# Substitutions in a minibinder against a Paracoccaceae DUF3617 domain-containing protein

Target, a DUF3617 domain-containing protein from Paracoccaceae (possibly one domain of it): MIARAGLAMALMSGAAIAQTVQPSDFNGDWTAGDPSACVLFRDSENFAMRIENGVMQGLESSCDMRDPVPVRGMGALLFDMSCGGEGETWTYRALFMQDGPDHLILVQDGLAQTLSRCLNTQPSGAGTPSK

Starting minibinder: NEEDEAILAYLEAKSGFVNLQFKIAGQIVEKIKRRGFTESASNQLKVVLFDGRRLLRIMEKLRETSPFPDEIDEIMEQAEILIEIVEELFASN

Predicted starting complex, target first:
Amino acid sequence: MIARAGLAMALMSGAAIAQTVQPSDFNGDWTAGDPSACVLFRDSENFAMRIENGVMQGLESSCDMRDPVPVRGMGALLFDMSCGGEGETWTYRALFMQDGPDHLILVQDGLAQTLSRCLNTQPSGAGTPSK
Amino acid sequence: NEEDEAILAYLEAKSGFVNLQFKIAGQIVEKIKRRGFTESASNQLKVVLFDGRRLLRIMEKLRETSPFPDEIDEIMEQAEILIEIVEELFASN
Repeated sequence: MIARAGLAMALMSGAAIAQTVQPSDFNGDWTAGDPSACVLFRDSENFAMRIENGVMQGLESSCDMRDPVPVRGMGALLFDMSCGGEGETWTYRALFMQDGPDHLILVQDGLAQTLSRCLNTQPSGAGTPSK
Repeated sequence: NEEDEAILAYLEAKSGFVNLQFKIAGQIVEKIKRRGFTESASNQLKVVLFDGRRLLRIMEKLRETSPFPDEIDEIMEQAEILIEIVEELFASN
């Protein structure tokens, strides 16, 4: 008589927690324009935003991305941003979310923006390779 | 020619950057209408202002030697308008 106990438990429940996004997953150059048109001359002057080693560099501002907190089910981290520019300092809370390896959703208090990863310009050796 | 194509691609990226700054500024303005001129709004406007001023300086320098002054002038005009919007918001609050 057939005793097929059993569907093997190929359940992947619980594995989703082990695949949380890491801060280094956001490393790279990000643009609101054409991703193929990214120019990497003189770092801070030639890209919309660069994330590297826990620092987000804008054109005239720089923010430390501190105290990452995972957001369940969203491929996202919350950060306390500690920023400086033009002799001033400020802080804010932000959510960074990937929508696939080449799209970034950035949310702050009362505003959101989307960016695309620069094509063929991933800094080699500066961070984790994109997938 | 390839050098001209590279310069135009660079200018396209800067145009996209300033368009993003206008979208961000618009969201901050709407937030101010709903919630007033909070410290959060002030800090967000500072980023827009500092980046706008830097972009304007970069474009002014590039204009001295660029084969595409019209494209640069468009970006500079947009950056100047953006800066004026932000400065007006600070001045009235």

All structures and outcomes below were computed, and none was measured in an experiment.

## Candidate 1: K31I

K31I ranked far lower than the starting design, which remained the reference. Lys31, in the binder's first helix, had formed a salt bridge with target Asp109 and a hydrogen bond to its backbone. Isoleucine can make neither, and the complex could no longer be modelled with confidence. This acidic loop probably needed a long, polar partner.

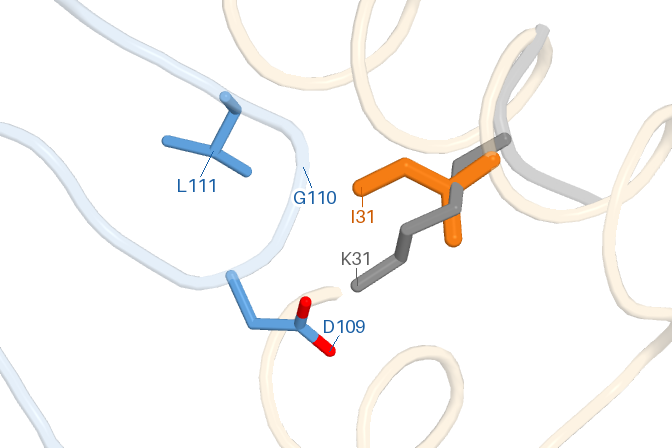
K31I laid onto the earlier pose near target Asp109, Gly110 and Leu111, with the old side chain gray, the new one orange and target residues blue. Each close-up shows one of several predicted models, with close polar atoms joined by dashes; the discussion ignores those that don't recur across predictions.

## Candidate 2: I7E

I7E was predicted to improve binding and became the reference. Ile7, early in the first helix, had made no consistent contact, whereas glutamate lay against target Phe41. Binder Glu3 also gained a salt bridge with target Arg42. Together, these contacts may have secured the start of the helix against that loop.

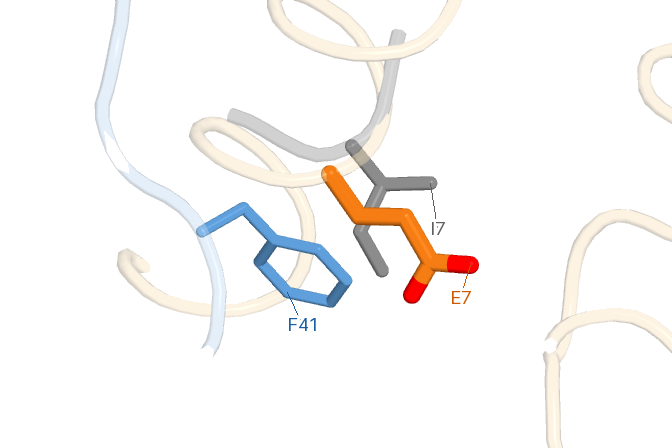
I7E beside target Phe41.

## Candidate 3: E7Y/K14E/N43H/F50M

E7Y/K14E/N43H/F50M came out behind in the prediction and was dropped. Tyrosine at binder position 7 lost target Phe41, and glutamate at 14 gave up the lysine's hydrogen bond to the backbone of target Glu45. In the second helix, His43 still met target Trp90, as did Met50, which lacked the phenylalanine's contact with target Gly85. Binder Glu3 and Lys31 lost their salt bridges too, so no single cause could be identified.

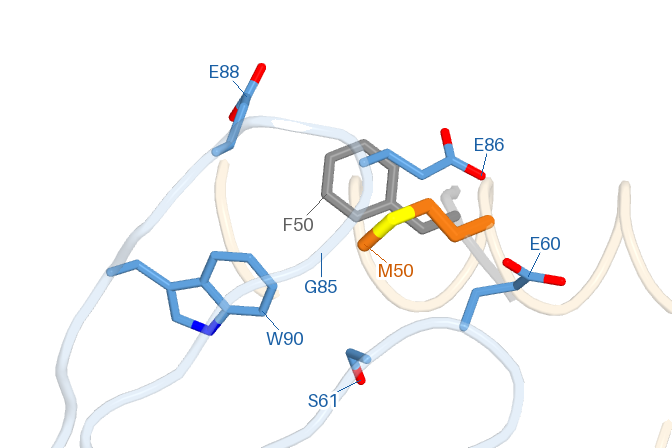
F50M among target Glu60, Gly85, Glu86 and Trp90.

## Candidate 4: A6L

A6L ranked about level with the reference and was not kept. Binder Ala6 had only grazed target Val39 and Phe41, while leucine packed against Val39. The hydrophobic pairing was chemically reasonable but brought no clear predicted benefit by itself.

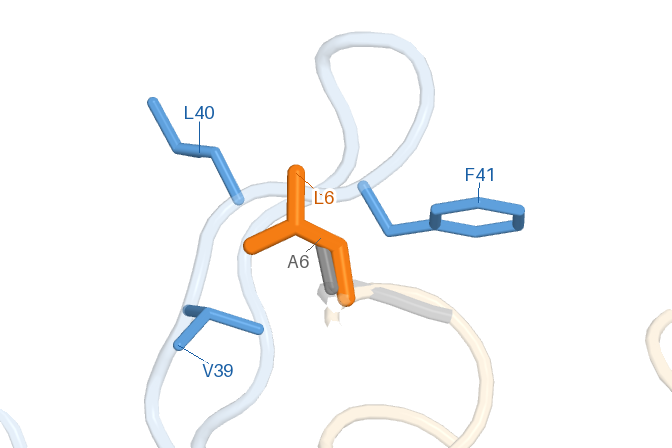
A6L near target Val39, Leu40 and Phe41.

## Candidate 5: K14A/L20V

K14A/L20V ranked higher and was carried forward as the reference. Binder position 14 traded its hydrogen bond to the backbone of target Glu45 for packing on target Phe47, and Val20 kept the leucine's contact with target Ala32. Binder Tyr10 now reached Phe47, while binder Glu3 and Ala6 reached target Phe41. Contacts with target Ala37, Ala48 and Ala112 were lost. The smaller side chains may have let the first helix settle onto the two aromatic rings, although neither substitution was tested alone.

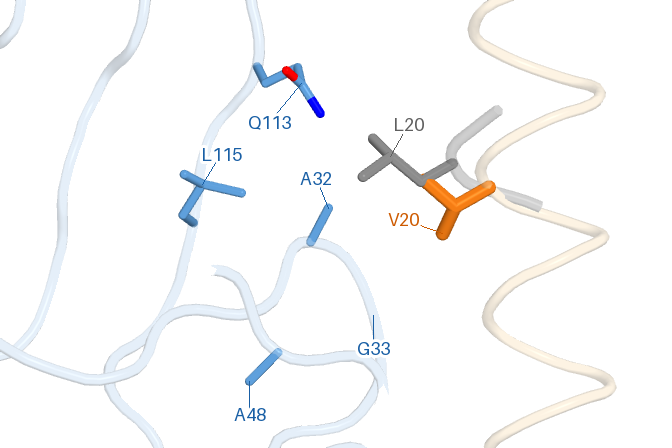
L20V near target Ala32, Gly33, Ala48 and Gln113.

## Candidate 6: R54K

With R54K the prediction was essentially unchanged, and the reference stayed. Arg54, in the binder's second helix, had formed salt bridges with target Glu45 and Glu60. Lysine kept the bridge to Glu45 and still lay along target Leu59 and Glu60, suggesting that either long, basic side chain suited this acidic patch.

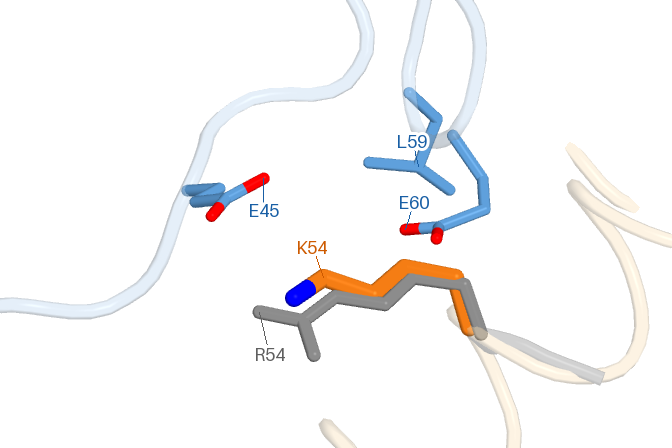
R54K with target Glu45, Leu59 and Glu60.

## Candidate 7: G16S

G16S came out about even and was set aside. Binder Gly16 had no consistent partner, and serine added a hydrogen bond to the backbone of target Asp34. Such a bond may repay little more than the cost of displacing water.

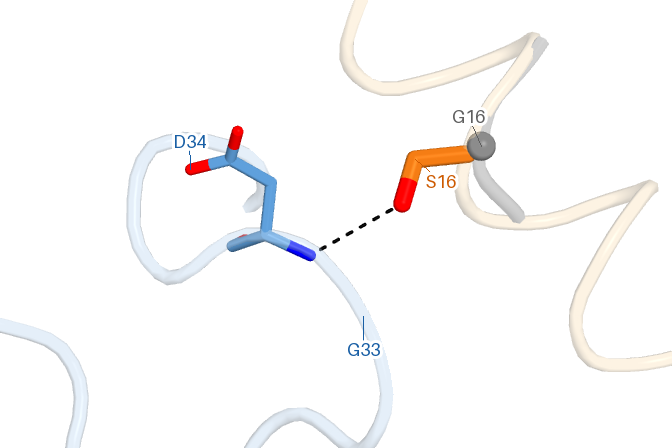
G16S next to target Gly33 and Asp34.

## Candidate 8: E7Q

E7Q was computed to be neutral, so the reference kept its glutamate. Glutamine rested on target Phe41 as glutamate had. The negative charge at binder position 7 therefore seemed dispensable when a side chain of similar shape held the contact.

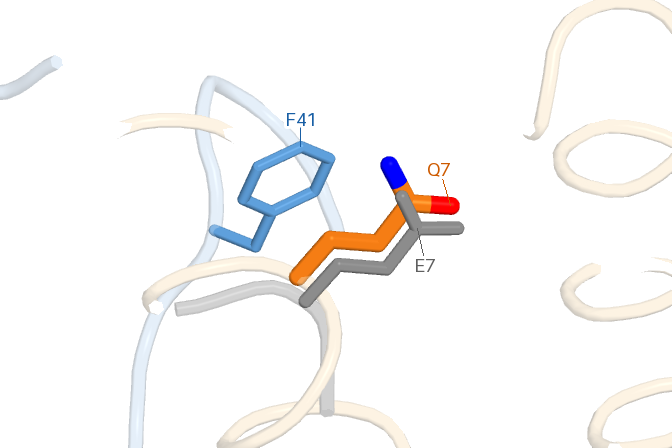
E7Q against target Phe41.

## Candidate 9: E7L/Q27M

E7L/Q27M ranked alongside the reference without replacing it. Binder Leu7 maintained the contact with target Phe41, and Met27, further along the helix, stayed on target Leu111, though binder Ile24 lost touch with that residue. Making both positions hydrophobic offered no net predicted gain, perhaps because the carbon stems of the polar residues already supplied the packing.

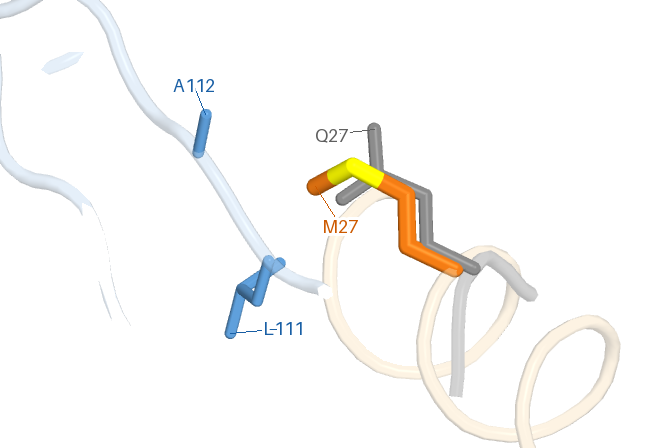
Q27M beside target Leu111 and Ala112.

## Candidate 10: A6E/V20L/Q27E/P69K

A6E/V20L/Q27E/P69K left predicted binding about the same and was not adopted. Binder positions 6, 20 and 27 kept their respective target partners, Phe41, Ala32 and Leu111. Position 69, in the third helix, made no lasting contact as proline or lysine. Binder Gln44 gained packing on target Gln108, while binder Ile24 lost Leu111. In this combination, valine at 20 was not essential.

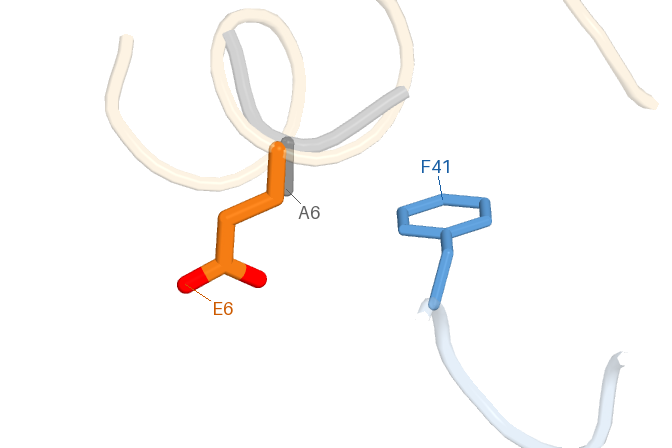
A6E beside target Phe41.

## Candidate 11: Y10G/Q27I/R35H/K46H

Y10G/Q27I/R35H/K46H was computed to be unfavorable, and the reference held. Binder Tyr10 had nestled among target Val39, Leu40, Phe41, Ser44, Glu45 and Phe47, hydrogen bonding to the Glu45 backbone. Glycine only brushed this surface and can also weaken a helix. The histidines lost the salt bridges from binder Arg35 to target Asp109 and from binder Lys46 to target Glu88, while Ile27 stayed on target Leu111. Removing the ring was a plausible cause, but the lost charge pairs could also have contributed.

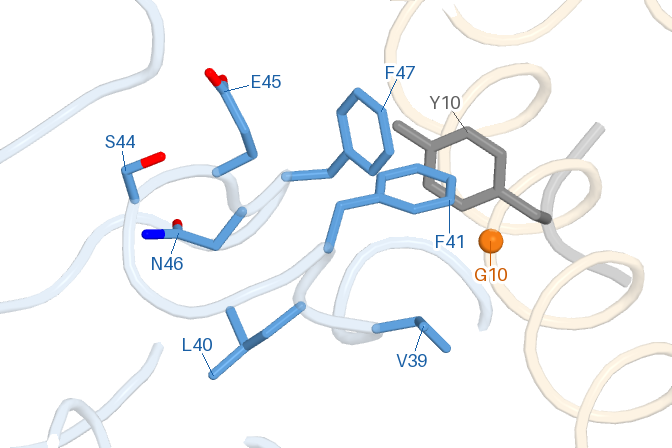
Y10G by the target loop containing Val39, Phe41, Glu45 and Phe47.

## Candidate 12: E7S/Y10F/Q44L/V47I

E7S/Y10F/Q44L/V47I ranked lower and was discarded. Binder Ser7 no longer reached target Phe41. Phe10 kept target Val39, Phe41 and Phe47 but, lacking a hydroxyl, lost the bond to the Glu45 backbone. In the second helix, Leu44 packed on target Gln108 and Leu111 without the glutamine's bond to the Asp109 backbone, and Ile47 touched target Tyr92 as well as Trp90. Binder Glu3 and Ala6 also lost their grip on the Phe41 loop. The added packing apparently could not offset these losses.

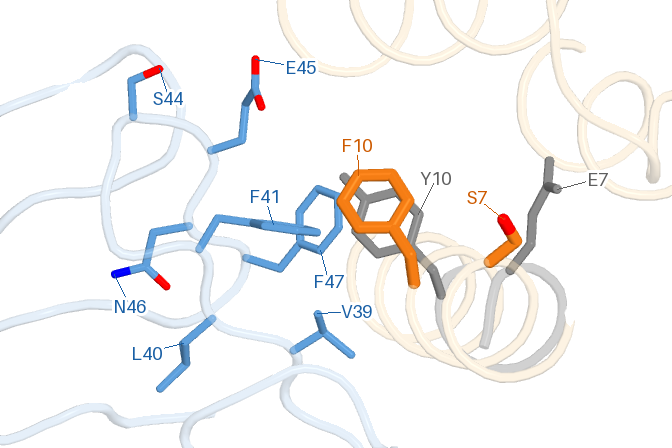
Y10F and E7S near target Val39, Phe41, Glu45 and Phe47.

## Candidate 13: A9I/F17K/K46Q/L62F

A9I/F17K/K46Q/L62F was predicted to impair binding and went no further. Binder Ile9 gained packing on target Val39, but Lys17 retained only Phe47 of the Phe47 and Leu59 surface that phenylalanine had covered. Binder Gln46 lay on target Glu88 and Trp90 without the former salt bridge, and Phe62 met target Arg42 where leucine had met Phe41. Placing a charge on a hydrophobic patch may have been costly, though its effect was not isolated.

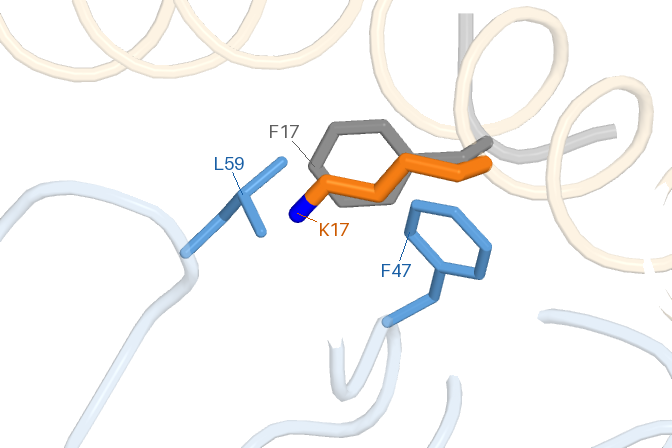
F17K with target Phe47 and Leu59.

## Candidate 14: A6L/A13G/G16S/I24K

A6L/A13G/G16S/I24K came out ahead in the prediction and became the reference. Binder Leu6 extended the alanine's Phe41 contact to target Val39 and Pro123. Gly13 gave up packing on target Ala37 and Phe47, and its backbone formed a hydrogen bond to target Ser36. Ser16 packed on target Asp34 and bonded to its backbone, while Lys24 kept the isoleucine's contact with target Leu111. Binder Ala9 also reached Val39.

A6L and G16S had each been neutral alone on earlier references. Removing the methyl group at binder position 13 may have allowed a closer approach that made them useful, but the gain could be assigned only to the whole set.

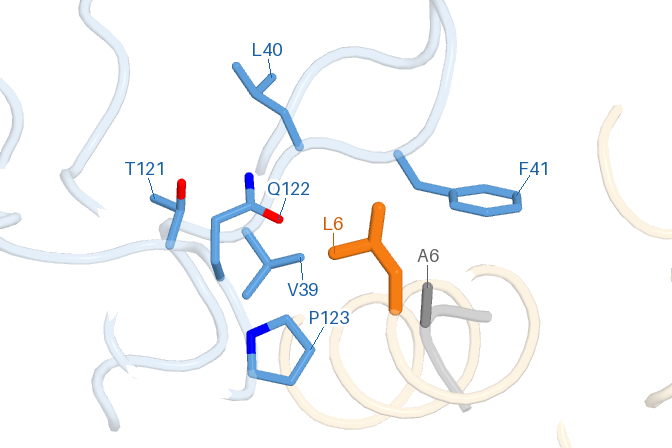
A6L among target Val39, Phe41 and Pro123.

## Candidate 15: E3A

E3A came out behind the new reference and was not retained. Binder Glu3 had packed on target Phe41 and formed a salt bridge with target Arg42, whereas alanine merely skimmed Phe41. Further along, binder Ala9 lost target Val39 and binder Gly13 lost its bond to target Ser36. A long side chain here seemed to help seat the first helix.

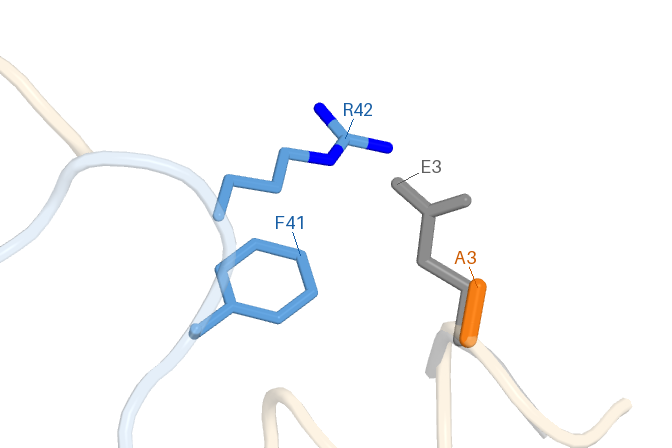
E3A near target Phe41 and Arg42.

## Candidate 16: D51N/L55F

D51N/L55F made no clear difference to the ranking, and the reference stood. In the binder's second helix, Asn51 preserved the aspartate's hydrogen bond to the backbone of target Glu60 but lost its packing on target Leu59. Phe55 met target Phe47 as leucine had, while binder Lys24 and Ser40 lost some packing. The larger ring found no new partner.

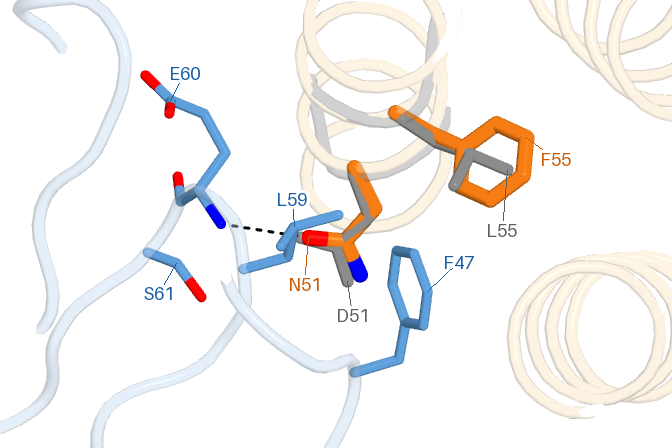
D51N and L55F near target Phe47, Leu59, Glu60 and Ser61.

## Candidate 17: E5K/E7M/R35Y/D51N

E5K/E7M/R35Y/D51N was computed to be strongly unfavorable, leaving the reference in place. Binder position 5 had no lasting contact before or after. Met7 lost target Phe41, as did binder Glu3 and Leu6, and Glu3 also lost target Arg42. Tyr35 gave up the arginine's salt bridge to target Asp109, although binder Lys31 formed one. Asn51 lost the bond to the target Glu60 backbone and only grazed Leu59. Because D51N had been tolerated alongside L55F, weakened contacts at both ends of the first helix seemed the likelier explanation.

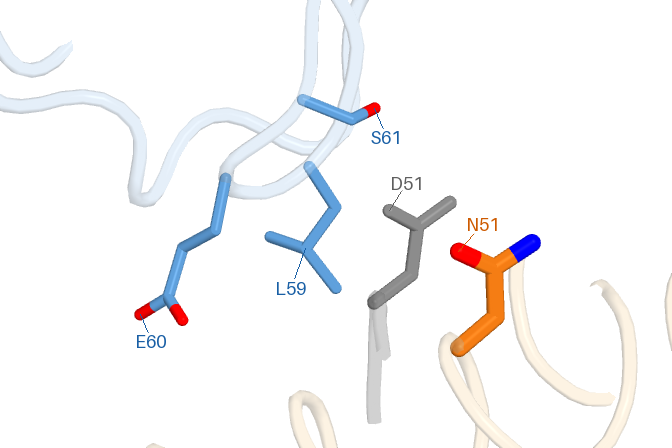
D51N beside target Leu59, Glu60 and Ser61.

## Candidate 18: E3Q/E12R/F17Y/Q27T

E3Q/E12R/F17Y/Q27T ranked about the same as the reference and was not carried forward. Binder Gln3 stayed on target Phe41 without the Arg42 salt bridge, and Arg12 largely withdrew from target Ser36. Tyr17 still covered target Phe47 and Leu59, and Thr27 kept target Leu111. Binder Asp51 gained hydrogen bonds to target Ser61 and the Leu59 backbone. Set against E3A, this suggested that packing at position 3 mattered more than charge, unless the new bonds masked a loss.

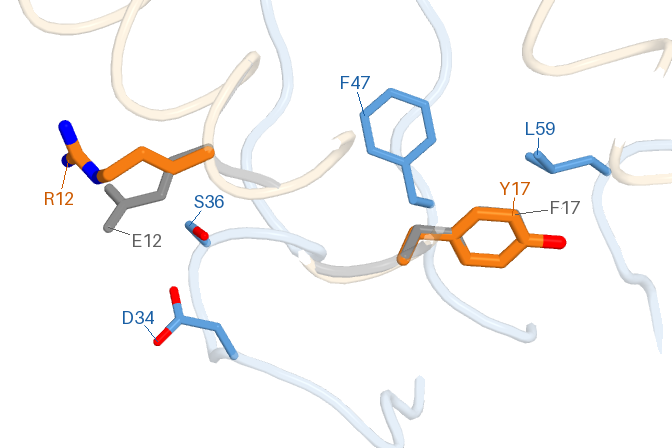
F17Y and E12R near target Asp34, Ser36, Phe47 and Leu59.

## Candidate 19: R35K

R35K was predicted neither to improve nor to impair binding, and the reference was unchanged. Lysine preserved the arginine's salt bridge with target Asp109. Binder Lys31 also paired with that aspartate while losing contact with target Gly110. Either basic residue appeared adequate at position 35.

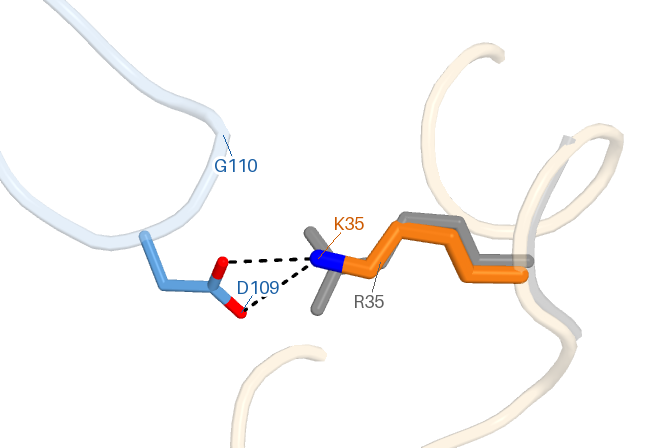
R35K with target Asp109 and Gly110.

## The final design and what the predictions favored

The best design was candidate 14, carrying A6L/I7E/A13G/K14A/G16S/L20V/I24K, all in the first helix. It ranked far higher than the starting design, with a confidently predicted interface.

Final minibinder: NEEDELELAYLEGASSFVNVQFKKAGQIVEKIKRRGFTESASNQLKVVLFDGRRLLRIMEKLRETSPFPDEIDEIMEQAEILIEIVEELFASN

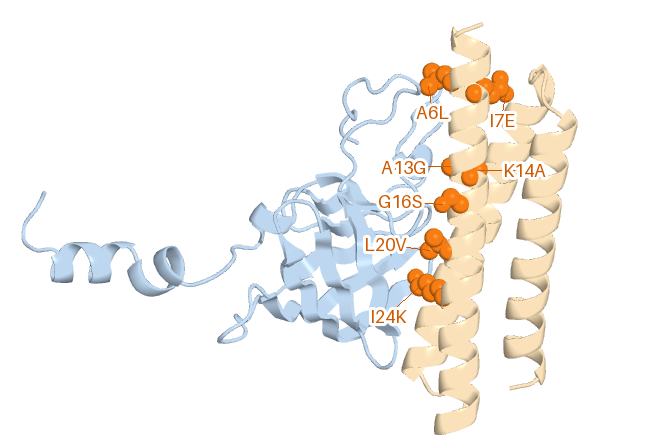
The final complex, with the target pale blue, the binder pale orange and side chains that differ from the start as orange spheres.

Around target Val39, Phe41 and Phe47, the predictions favored close coverage by the first helix. Binder positions 3 and 7 needed side chains that stayed on Phe41: glutamate or glutamine served at both, and leucine also served at 7. Tyr10 combined ring packing with a hydrogen bond to the target backbone, and position 17 accommodated phenylalanine or tyrosine over target Phe47 and Leu59. Small residues at 13, 14 and 16, with leucine at 6, were favored as parts of combinations.

At target Asp109, the predictions favored keeping binder Lys31 and a basic residue at 35, with Gln44 bonding to the target backbone. Position 27, on target Leu111, accepted varied chemistry. The second helix laid Asn43, Val47 and Phe50 on target Trp90 and set a backbone-bonding Asp51 beside target Glu60. Its Lys46, Arg53, Arg54 and Arg57 faced the acidic surface of target Glu88, Glu86, Glu45 and Glu60. Most of these binder residues were never varied alone, so their individual importance remained uncertain.

The clearest substitutions to avoid, by prediction, were isoleucine at binder position 31 and alanine at 3. Combinations that removed Tyr10, charged position 17, neutralized 35 or 46, or pulled position 7 off target Phe41 also ranked lower. Extra hydrophobic bulk or an added hydrogen bond was not enough alone, and every predicted gain came with new contacts between the first helix and the target's Val39 to Phe47 loop.